Mutating a minibinder against an SCP2 domain-containing protein

The target is an SCP2 domain-containing protein from Leptolyngbyaceae.

Target sequence: MKPWQIAIDEKELRNNLDENQRKILDQGSKLSSAERIEGIKILLELKETYWKTVGEKNPFVIQFCITDEPSESWYVKVDKEGGLAAQGTYSSEKPPTVTWTSDFADLERTFQGIVPAKLDIVGDRNILKTFFAALYQSSPYSS

Starting binder: MDRKLLDEVVKEVLEEIEDPYFKENVRIMIVIMAFLDLDEFDKNPEKYAKELLKKFKKYVKKELELKKQ

A model of the two together, with the target as the first chain:
């Protein structure tokens, strides 16, 4: 199975994507931050009903802070409207549900399945487990 | 983190997988889940590794059966 395989039929998935979107999902763990954000946006949209259900019951925000390249920071927001991913720092009266702080290399190591050298996580780690499991659809943790 | 023990879990889970994309995704997930559970893993590495292995082998078996359809 490929990393972008969600509970949507594989045929329907590929039929609804353009060539660039397919390339982004096929690259998986080898993406730049901008490409990763786009890939996550695609996956959030493809499982829209799932993410709306999750967001209605337990809305969350994951902030990825990149210490050596702050402009590469990004966040994911899941609420009753579904999921979105955006470049930058989440700005709201409420802090993010969980904040991931690392340098750029350690974030990329994580997406490649390599243990990061220095990582700080503040907040609800279980949100990260659920998010990664749902995103990759390659784990027993996706429910 | 006991990386040798984690590598053993990865090797054993991945042994049944032939599709290189599925194999790589499962490998990534095992590592991500383990380090997100670092405190639990370090507290009792053998127990955590046994449970991790059981969860992922069950998941892989289920997915491989679905792919045969």
């Amino acid at each position: 199975m490929k990393p972008w395989q969600i509970a949507i039929d594989e045929k329907e998935l590929r039929n609804n994507l353009d060539e660039n979107q397919r390339k982004i999902l096929d690259q998986g763990s080898k993406l730049s931050s901008a490409e990763r954000i786009e890939g996550i946006k695609i996956l959030l949209e493809l499982k829209e009903t799932y993410w709306k259900t999750v967001g209605e019951k337990n809305p969350f925000v994951i902030q990825f802070c990149i210490t050596d390249e702050p402009s590469e920071s990004w966040y994911v927001k899941v609420d009753k409207e579904g999921g979105l991913a955006a470049q930058g720092t989440y700005s709201s009266e409420k802090p993010p549900t969980v904040t991931w702080t690392s340098d750029f290399a350690d974030l990329e190591r994580t997406f490649q399945g390599i243990v990061p050298a220095k990582l700080d996580i503040v907040g609800d780690r279980n949100i990260l487990k659920t998010f990664f499991a749902a995103l990759y659809q390659s784990s027993p943790y996706s429910s | 983190m006991d990386r040798k023990l984690l590598d053993e879990v990865v090797k054993e889970v991945l042994e049944e997988i032939e599709d290189p994309y599925f194999k790589e995704n499962v490998r990534i997930m095992i590592v991500i889940m383990a380090f997100l559970d670092l405190d639990e893993f370090d507290k009792n590495p053998e127990k955590y590794a046994k449970e991790l292995l059981k969860k992922f082998k069950k998941y892989v078996k289920k997915e491989l059966e679905l792919k045969k359809q």

Nothing here is measured in a lab: every structure and every outcome is a computed prediction.

The D7K mutant is predicted to be a weaker binder than its parent, the starting design. Asp7 sits in the binder's first helix and has no lasting contact with the target, yet with lysine there the model cannot place the binder reliably. Direct contacts do not explain the loss. Asp7 stays.

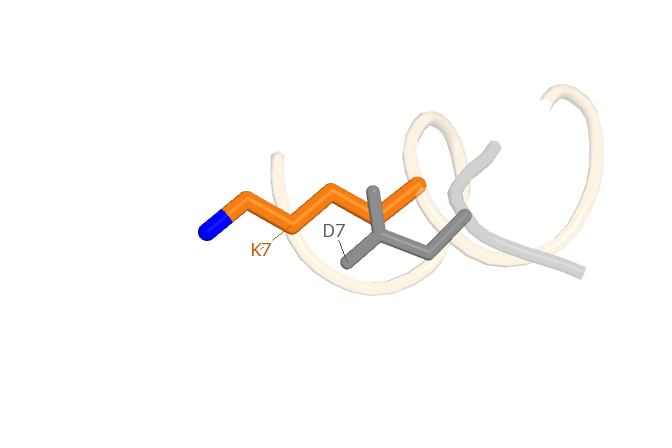
D7K is shown with the old side chain in gray and the new one in orange; target residues, blue in these close-ups, are too distant to appear here. Here and below, any dashes link polar atoms that lie close in one sampled model; the text goes by what most predictions agree on, which may be fewer bonds.

In the prediction, the I32M/M33L mutant seems to bind far less strongly than the parent. Both positions lie in the binder's second helix, where Ile32 rests against target Thr110 and Phe132, and Met33 against target Lys129, Ala133 and Tyr141. The mutant has no dependable docking arrangement. Both replacements are hydrophobic, which suggests that shape matters here as well as greasiness, though either could be responsible. Neither is kept.

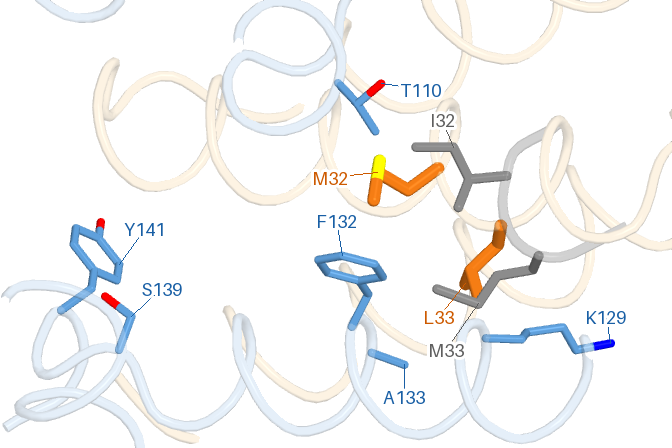
I32M/M33L is shown with target Thr110, Lys129, Phe132, Ala133 and Tyr141.

Per the model, binding after E63Q moves neither up nor down relative to the parent. This third-helix position makes no persistent contact with the target as either glutamate or glutamine, so removing its charge plausibly costs nothing. The parent is unchanged.

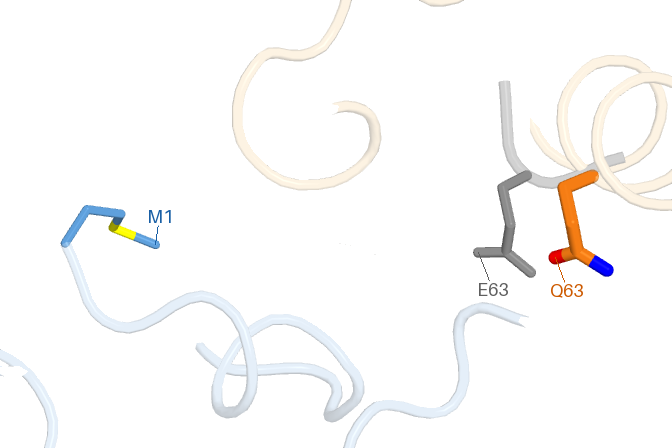
E63Q is shown with target Met1.

The binder bearing E24N/R27E is predicted to stick to the target much worse than the parent. In the second helix, Glu24 has no regular partner on the target, but Arg27 hydrogen-bonds to the backbone of target Gln112 and Gly113. The mutant cannot be placed with confidence. Arginine can donate hydrogen bonds to backbone carbonyls and glutamate cannot, making R27E the likelier cause, although E24N may contribute. Both are dropped.

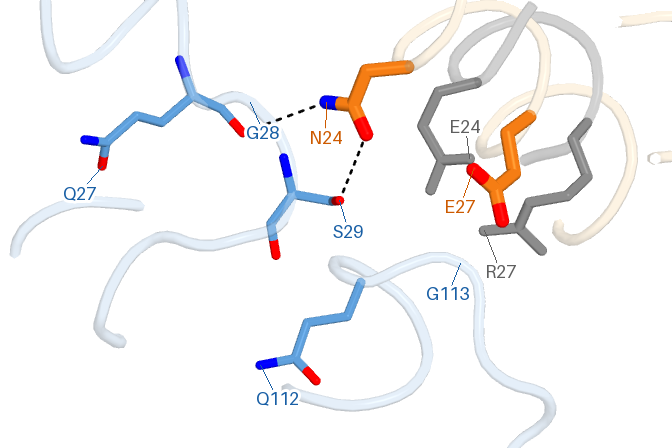
E24N/R27E is shown with target Gln27, Gly28, Ser29, Gln112 and Gly113.

Note on M33F: predicted binding goes up. Phe33 keeps the methionine's contacts with target Lys129 and Ala133 and gives up Tyr141. Elsewhere, binder Tyr21 gains target Gln5, while binder Arg3, Met29 and Phe56 lose target Val115, Phe132 and Tyr141, respectively. These exchanges do not obviously explain a gain, but a rigid, flat ring may cover the alanine and the hydrocarbon stem of the lysine better than methionine does. The M33F mutant becomes the parent.

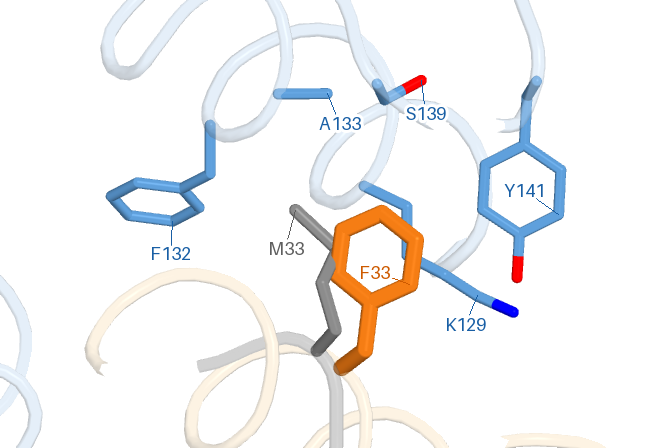
M33F is shown with target Lys129, Phe132, Ala133, Ser139 and Tyr141.

The D7K mutation, now made on the Phe33 parent, compromises predicted affinity. Neither aspartate nor lysine engages the target, but the binder settles differently, with its Tyr21 leaving target Gln5 and its Glu24 leaving target Met1. A similar loss on two backgrounds suggests an indirect effect, perhaps on the charge balance of the first helix. Asp7 is again retained.

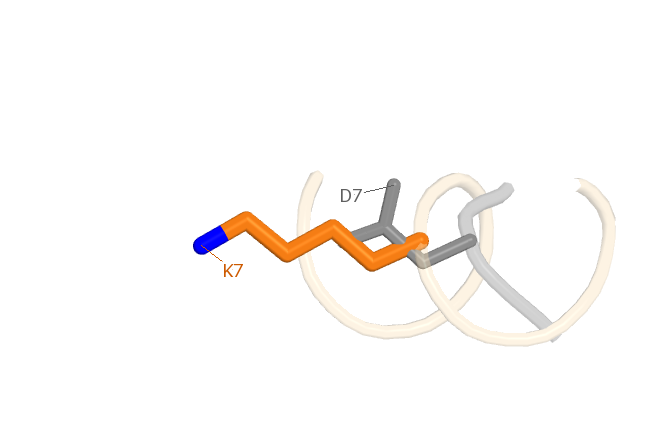
D7K is shown with no target residue near enough to draw.

The Y21K mutant is no different from the parent in predicted binding. Tyr21, early in the second helix, lies against target Gln5, whereas Lys21 hydrogen-bonds to the backbone of target Pro140 and touches Tyr141. The binder repositions, bringing its Phe22 and Lys67 to target Tyr141 and taking its Glu24 off target Met1. The new contacts seem only to offset the old ones, and Tyr21 stays.

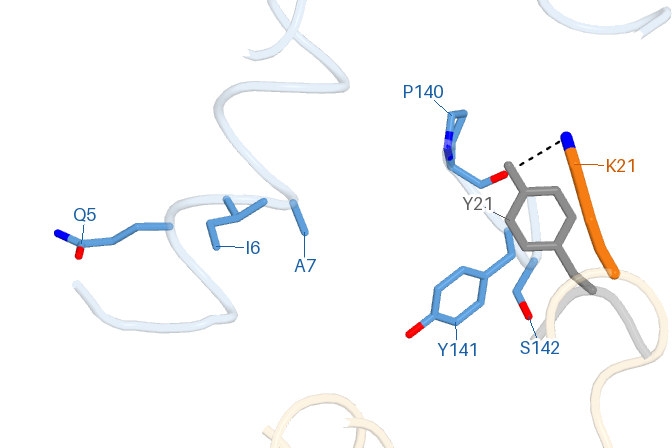
Y21K is shown with target Gln5, Ile6, Ala7, Pro140, Tyr141 and Ser142.

It seems from the model that the D7K/M29R mutant binds far less strongly than the parent. Met29, in the middle of the second helix, lies against target Tyr136 and Ser139, while Asp7 is away from the interface. No reliable complex emerges for the mutant. Since D7K is already unfavorable alone, this result cannot say what Arg29 does by itself. The pair is discarded.

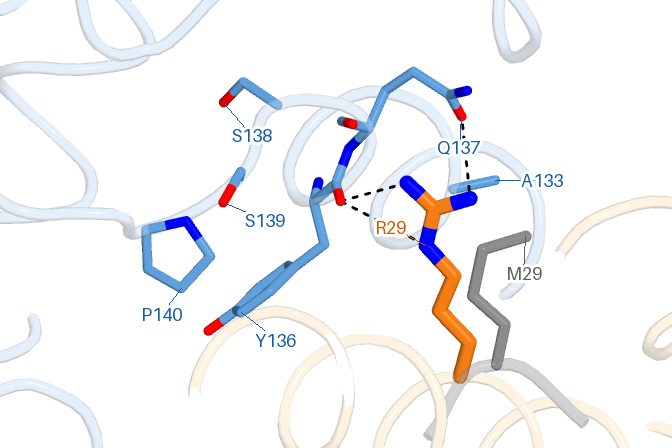
M29R is shown with target Ala133 and the stretch from Tyr136 to Pro140.

Per the model, binding after Y21E/M29W moves sharply downward. The mutations replace the tyrosine that touches target Gln5 and the methionine that touches target Tyr136 and Ser139, and the binder's placement becomes uncertain. Position 21 has tolerated lysine, so a broad, stiff tryptophan crowding the target at position 29 is a reasonable suspect. The new negative charge at 21 could also matter. The parent stands.

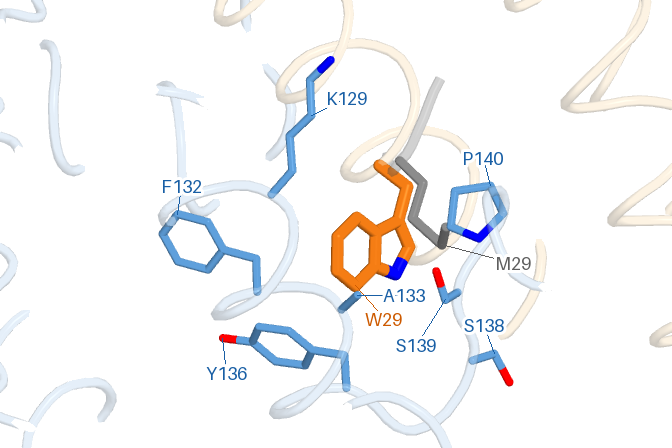
M29W is shown with target Lys129, Phe132, Ala133, Tyr136, Ser139 and Pro140.

The binder bearing R27E/D37K is expected to stick far worse than the parent. Two polar anchors go at once: the hydrogen bonds from Arg27 to the backbone of target Gln112 and Gly113, and the salt bridge from second-helix Asp37 to target Lys129. The model finds no convincing fit. Lys37 would face a like charge and Glu27 cannot donate to the backbone, so either reversal might suffice. Neither is carried forward.

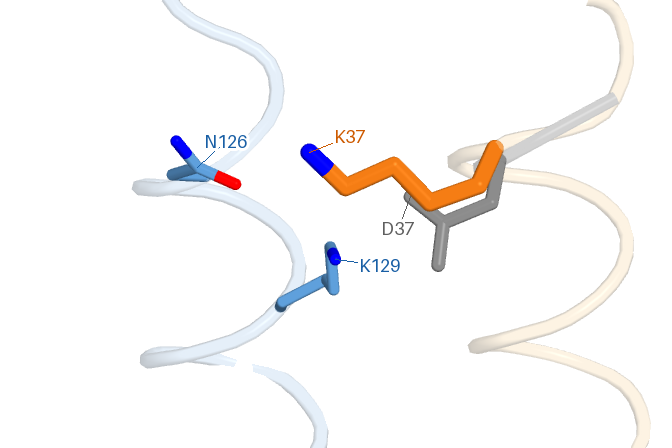
D37K is shown with target Asn126 and Lys129, with the mutant laid onto the parent's pose.

Note on E63R: predicted binding stays put. In this parent Glu63 only grazes target Ser138, and Arg63 likewise just brushes target Gln137 and Ser142. The binder moves, parting its Tyr21 from target Gln5 and its Glu24 from target Met1 at no evident cost, so those contacts appear dispensable. With negative, neutral and positive side chains all tolerated, position 63 looks peripheral. Glu63 remains.

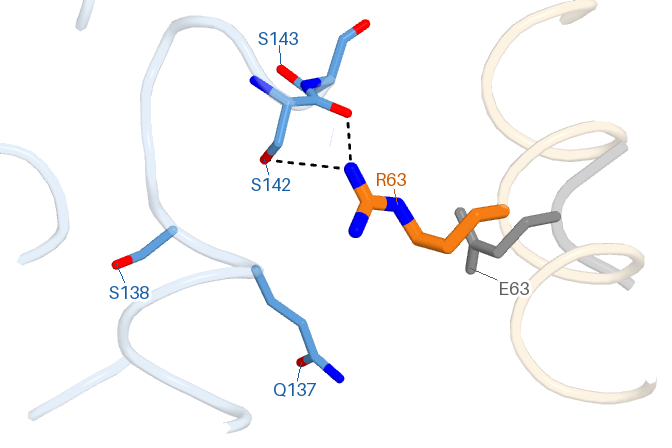
E63R is shown with target Gln137, Ser138, Ser142 and Ser143.

The F56L mutation severely compromises predicted affinity. Phe56, in the third helix, leans on target Pro140, and with leucine the binder no longer docks in a trustworthy way. Aromatic rings stack well against proline, and leucine lacks that flat face. The ring may also brace the binder's own helices, which would help account for so large an effect from a small contact. Phe56 is kept.

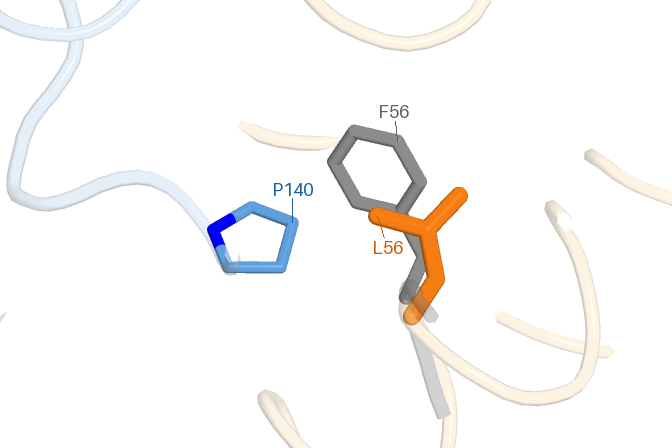
F56L is shown with target Pro140, with the mutant superimposed on the parent's pose.

The R3F/L36Y mutant is predicted to be a much weaker binder than the parent. Arg3, in the first helix, only skims target Val115, while Leu36, in the second, nestles against target Leu128 and Lys129. The mutant's position on the target is unresolved. Tyrosine may be too long and polar for the leucine's spot, but its effect cannot be separated from that of Phe3. Both are left behind.

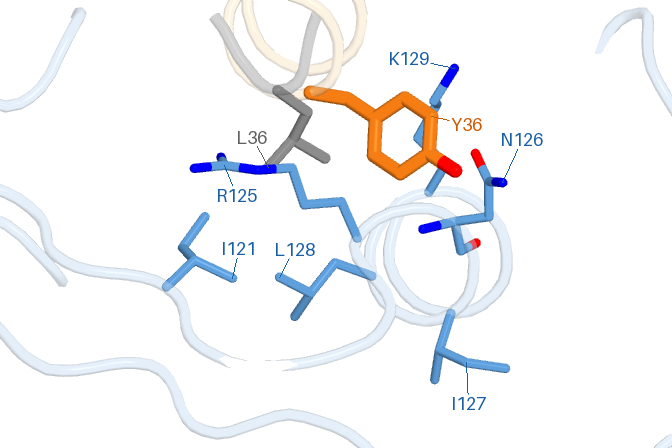
L36Y is shown with target Ile121 and Arg125 through Lys129, with the mutant overlaid on the parent's pose.

It seems, by prediction, that the I28F mutant binds far less strongly than the parent. Second-helix Ile28 touches target Met1, Gln112, Gly113 and Tyr136. Phe28 keeps only Tyr136 and reaches instead to target Thr110, Phe111 and Phe132. The binder is displaced: its Arg3 gains target Val115 and its Tyr21 swaps target Gln5 for Leu25 and Gly28, but its Arg27 loses the hydrogen bond to target Gln112. The larger ring probably reaches those hydrophobic neighbors at the expense of the helix's fit along the Gln112–Gly113 backbone. Ile28 stays.

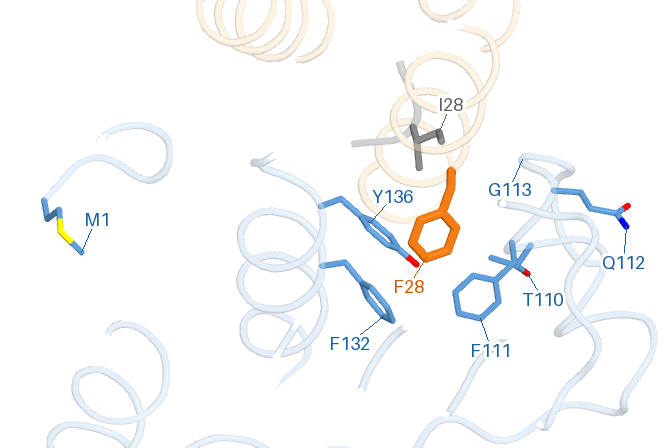
I28F is shown with target Thr110, Phe111, Gln112, Gly113, Phe132 and Tyr136.

Per the model, binding after N25F moves steeply downward. Asparagine and phenylalanine at this second-helix position both touch target Tyr136. As the binder readjusts, its Met29 gains target Phe132, its Ile28 loses target Tyr136, and the contacts with target Gln5 and Met1 disappear. The ring may wedge Ile28 away from the tyrosine, though the contacts only partly explain a drop this large. Asn25 is retained.

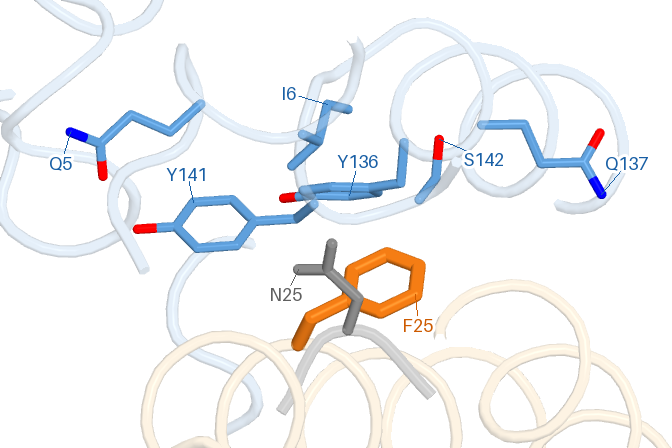
N25F is shown with target Gln5, Ile6, Tyr136, Gln137 and Tyr141.

The binder bearing K23R/M29R is predicted to stick to the target far better than the parent. Position 23, in the second helix, stays clear of the target as lysine or arginine. Where Met29 touches target Tyr136 and Ser139, Arg29 lies along target Ala133 and Tyr136 and hydrogen-bonds to the Tyr136 backbone. The binder reseats, its Tyr21 moving from target Gln5 to Ser138, Ser139 and Pro140, while its Glu24 lets go of target Met1 and its Phe33 of target Ala133.

Arginine plausibly suits this site because its stem packs like methionine and its tip adds a hydrogen bond. Still, M29R fares very poorly alongside D7K and is never tested alone, so the gain belongs to the pair. Both mutations enter the new parent.

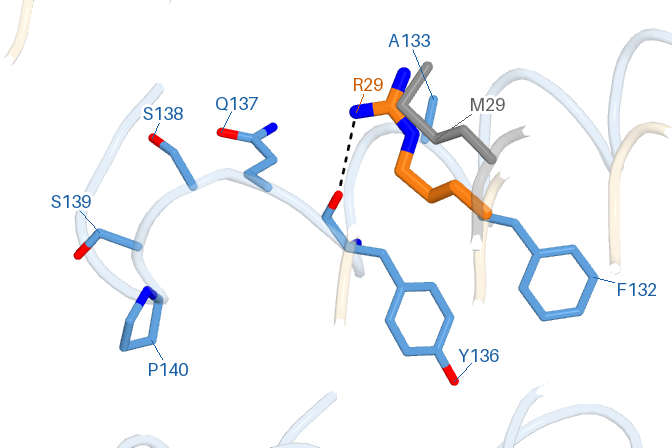
M29R is shown with target Phe132, Ala133 and Tyr136 through Pro140.

Note on R3K/F22L: predicted binding goes down a long way. Arg3 rests on target Val115 in this parent, and Lys3 does not hold that contact. Early in the second helix, Leu22 still touches target Ser138 as Phe22 does. Two hydrogen bonds vanish elsewhere, from binder Glu24 to target Ser29 and from binder Arg29 to the target Tyr136 backbone. These modest substitutions may disturb how the second helix sits, but which one matters is unclear. Neither is adopted.

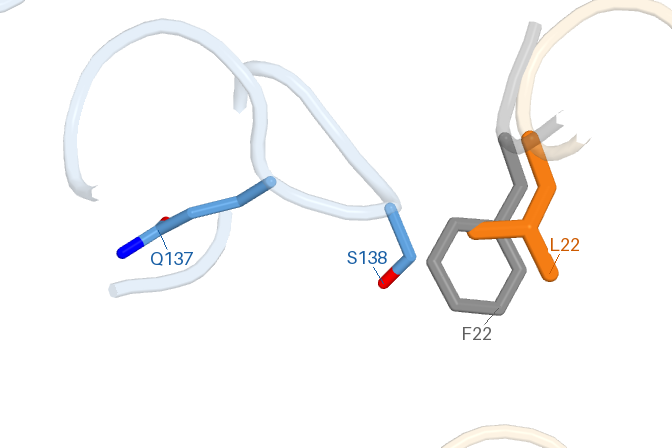
F22L is shown with target Gln137 and Ser138.

The E24N/R29M mutations badly compromise predicted affinity. Asn24 loses the glutamate's hydrogen bond to target Ser29. Met29 still touches target Ala133 and Tyr136 but cannot make the arginine's bond to the backbone. The binder slips, and its Tyr21 leaves target Ser138, Ser139 and Pro140. This fits the idea that the two polar contacts steady the new arrangement, without isolating either. The parent is kept.

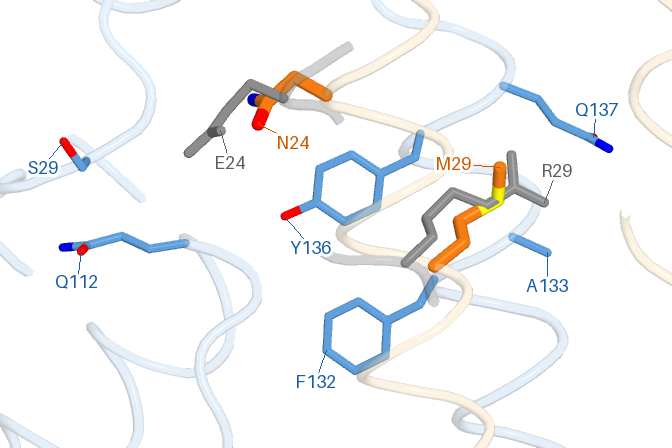
E24N/R29M is shown with target Ser29, Gln112, Phe132, Ala133, Tyr136 and Gln137.

The best design overall is K23R/M29R/M33F, which has a confidently modelled interface and is predicted to bind far better than the starting design.

Final binder: MDRKLLDEVVKEVLEEIEDPYFRENVRIRIVIFAFLDLDEFDKNPEKYAKELLKKFKKYVKKELELKKQ

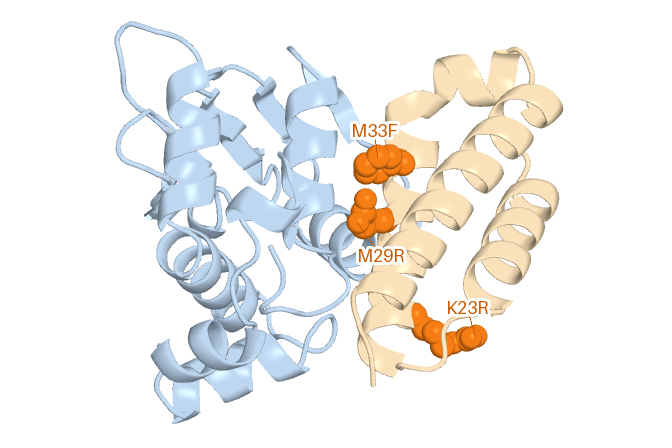
The whole final complex is shown with the target in pale blue, the binder in pale orange and the side chains that differ from the start as orange spheres.

The predictions favor a binder whose second helix lays closely fitted hydrophobic side chains on this target. Binder Ile28 covers target Gln112, Gly113 and Tyr136, Ile32 meets target Thr110, Phe132 and Tyr136, and Leu36 meets target Leu128 and Lys129. At position 33, phenylalanine is preferred to methionine against target Lys129. Binder Val31 on target Gly113, and Phe35 on target Val115, Pro116 and Leu119, complete the patch but are untested.

Around this patch, the modelled interface favors hydrogen-bond donors facing the target's backbone: binder Arg27 to Gln112 and Gly113, Asn25 to Gln137, and Arg29, introduced with Arg23, to Tyr136. Acidic side chains suit binder position 37, opposite target Lys129, and position 24, opposite target Ser29. Binder Tyr21 and Phe22 lie on the target loop around Ser138, and Arg3 on target Val115. Position 63 tolerates different charges on the earlier parents.

The clearest things to avoid, each predicted to hurt alone, are phenylalanine at binder position 25 or 28, leucine in place of Phe56, and lysine in place of Asp7. Charge reversals at 27 and 37, and larger aromatics at 29 and 36, also look unfavorable, though that evidence comes only from double mutants.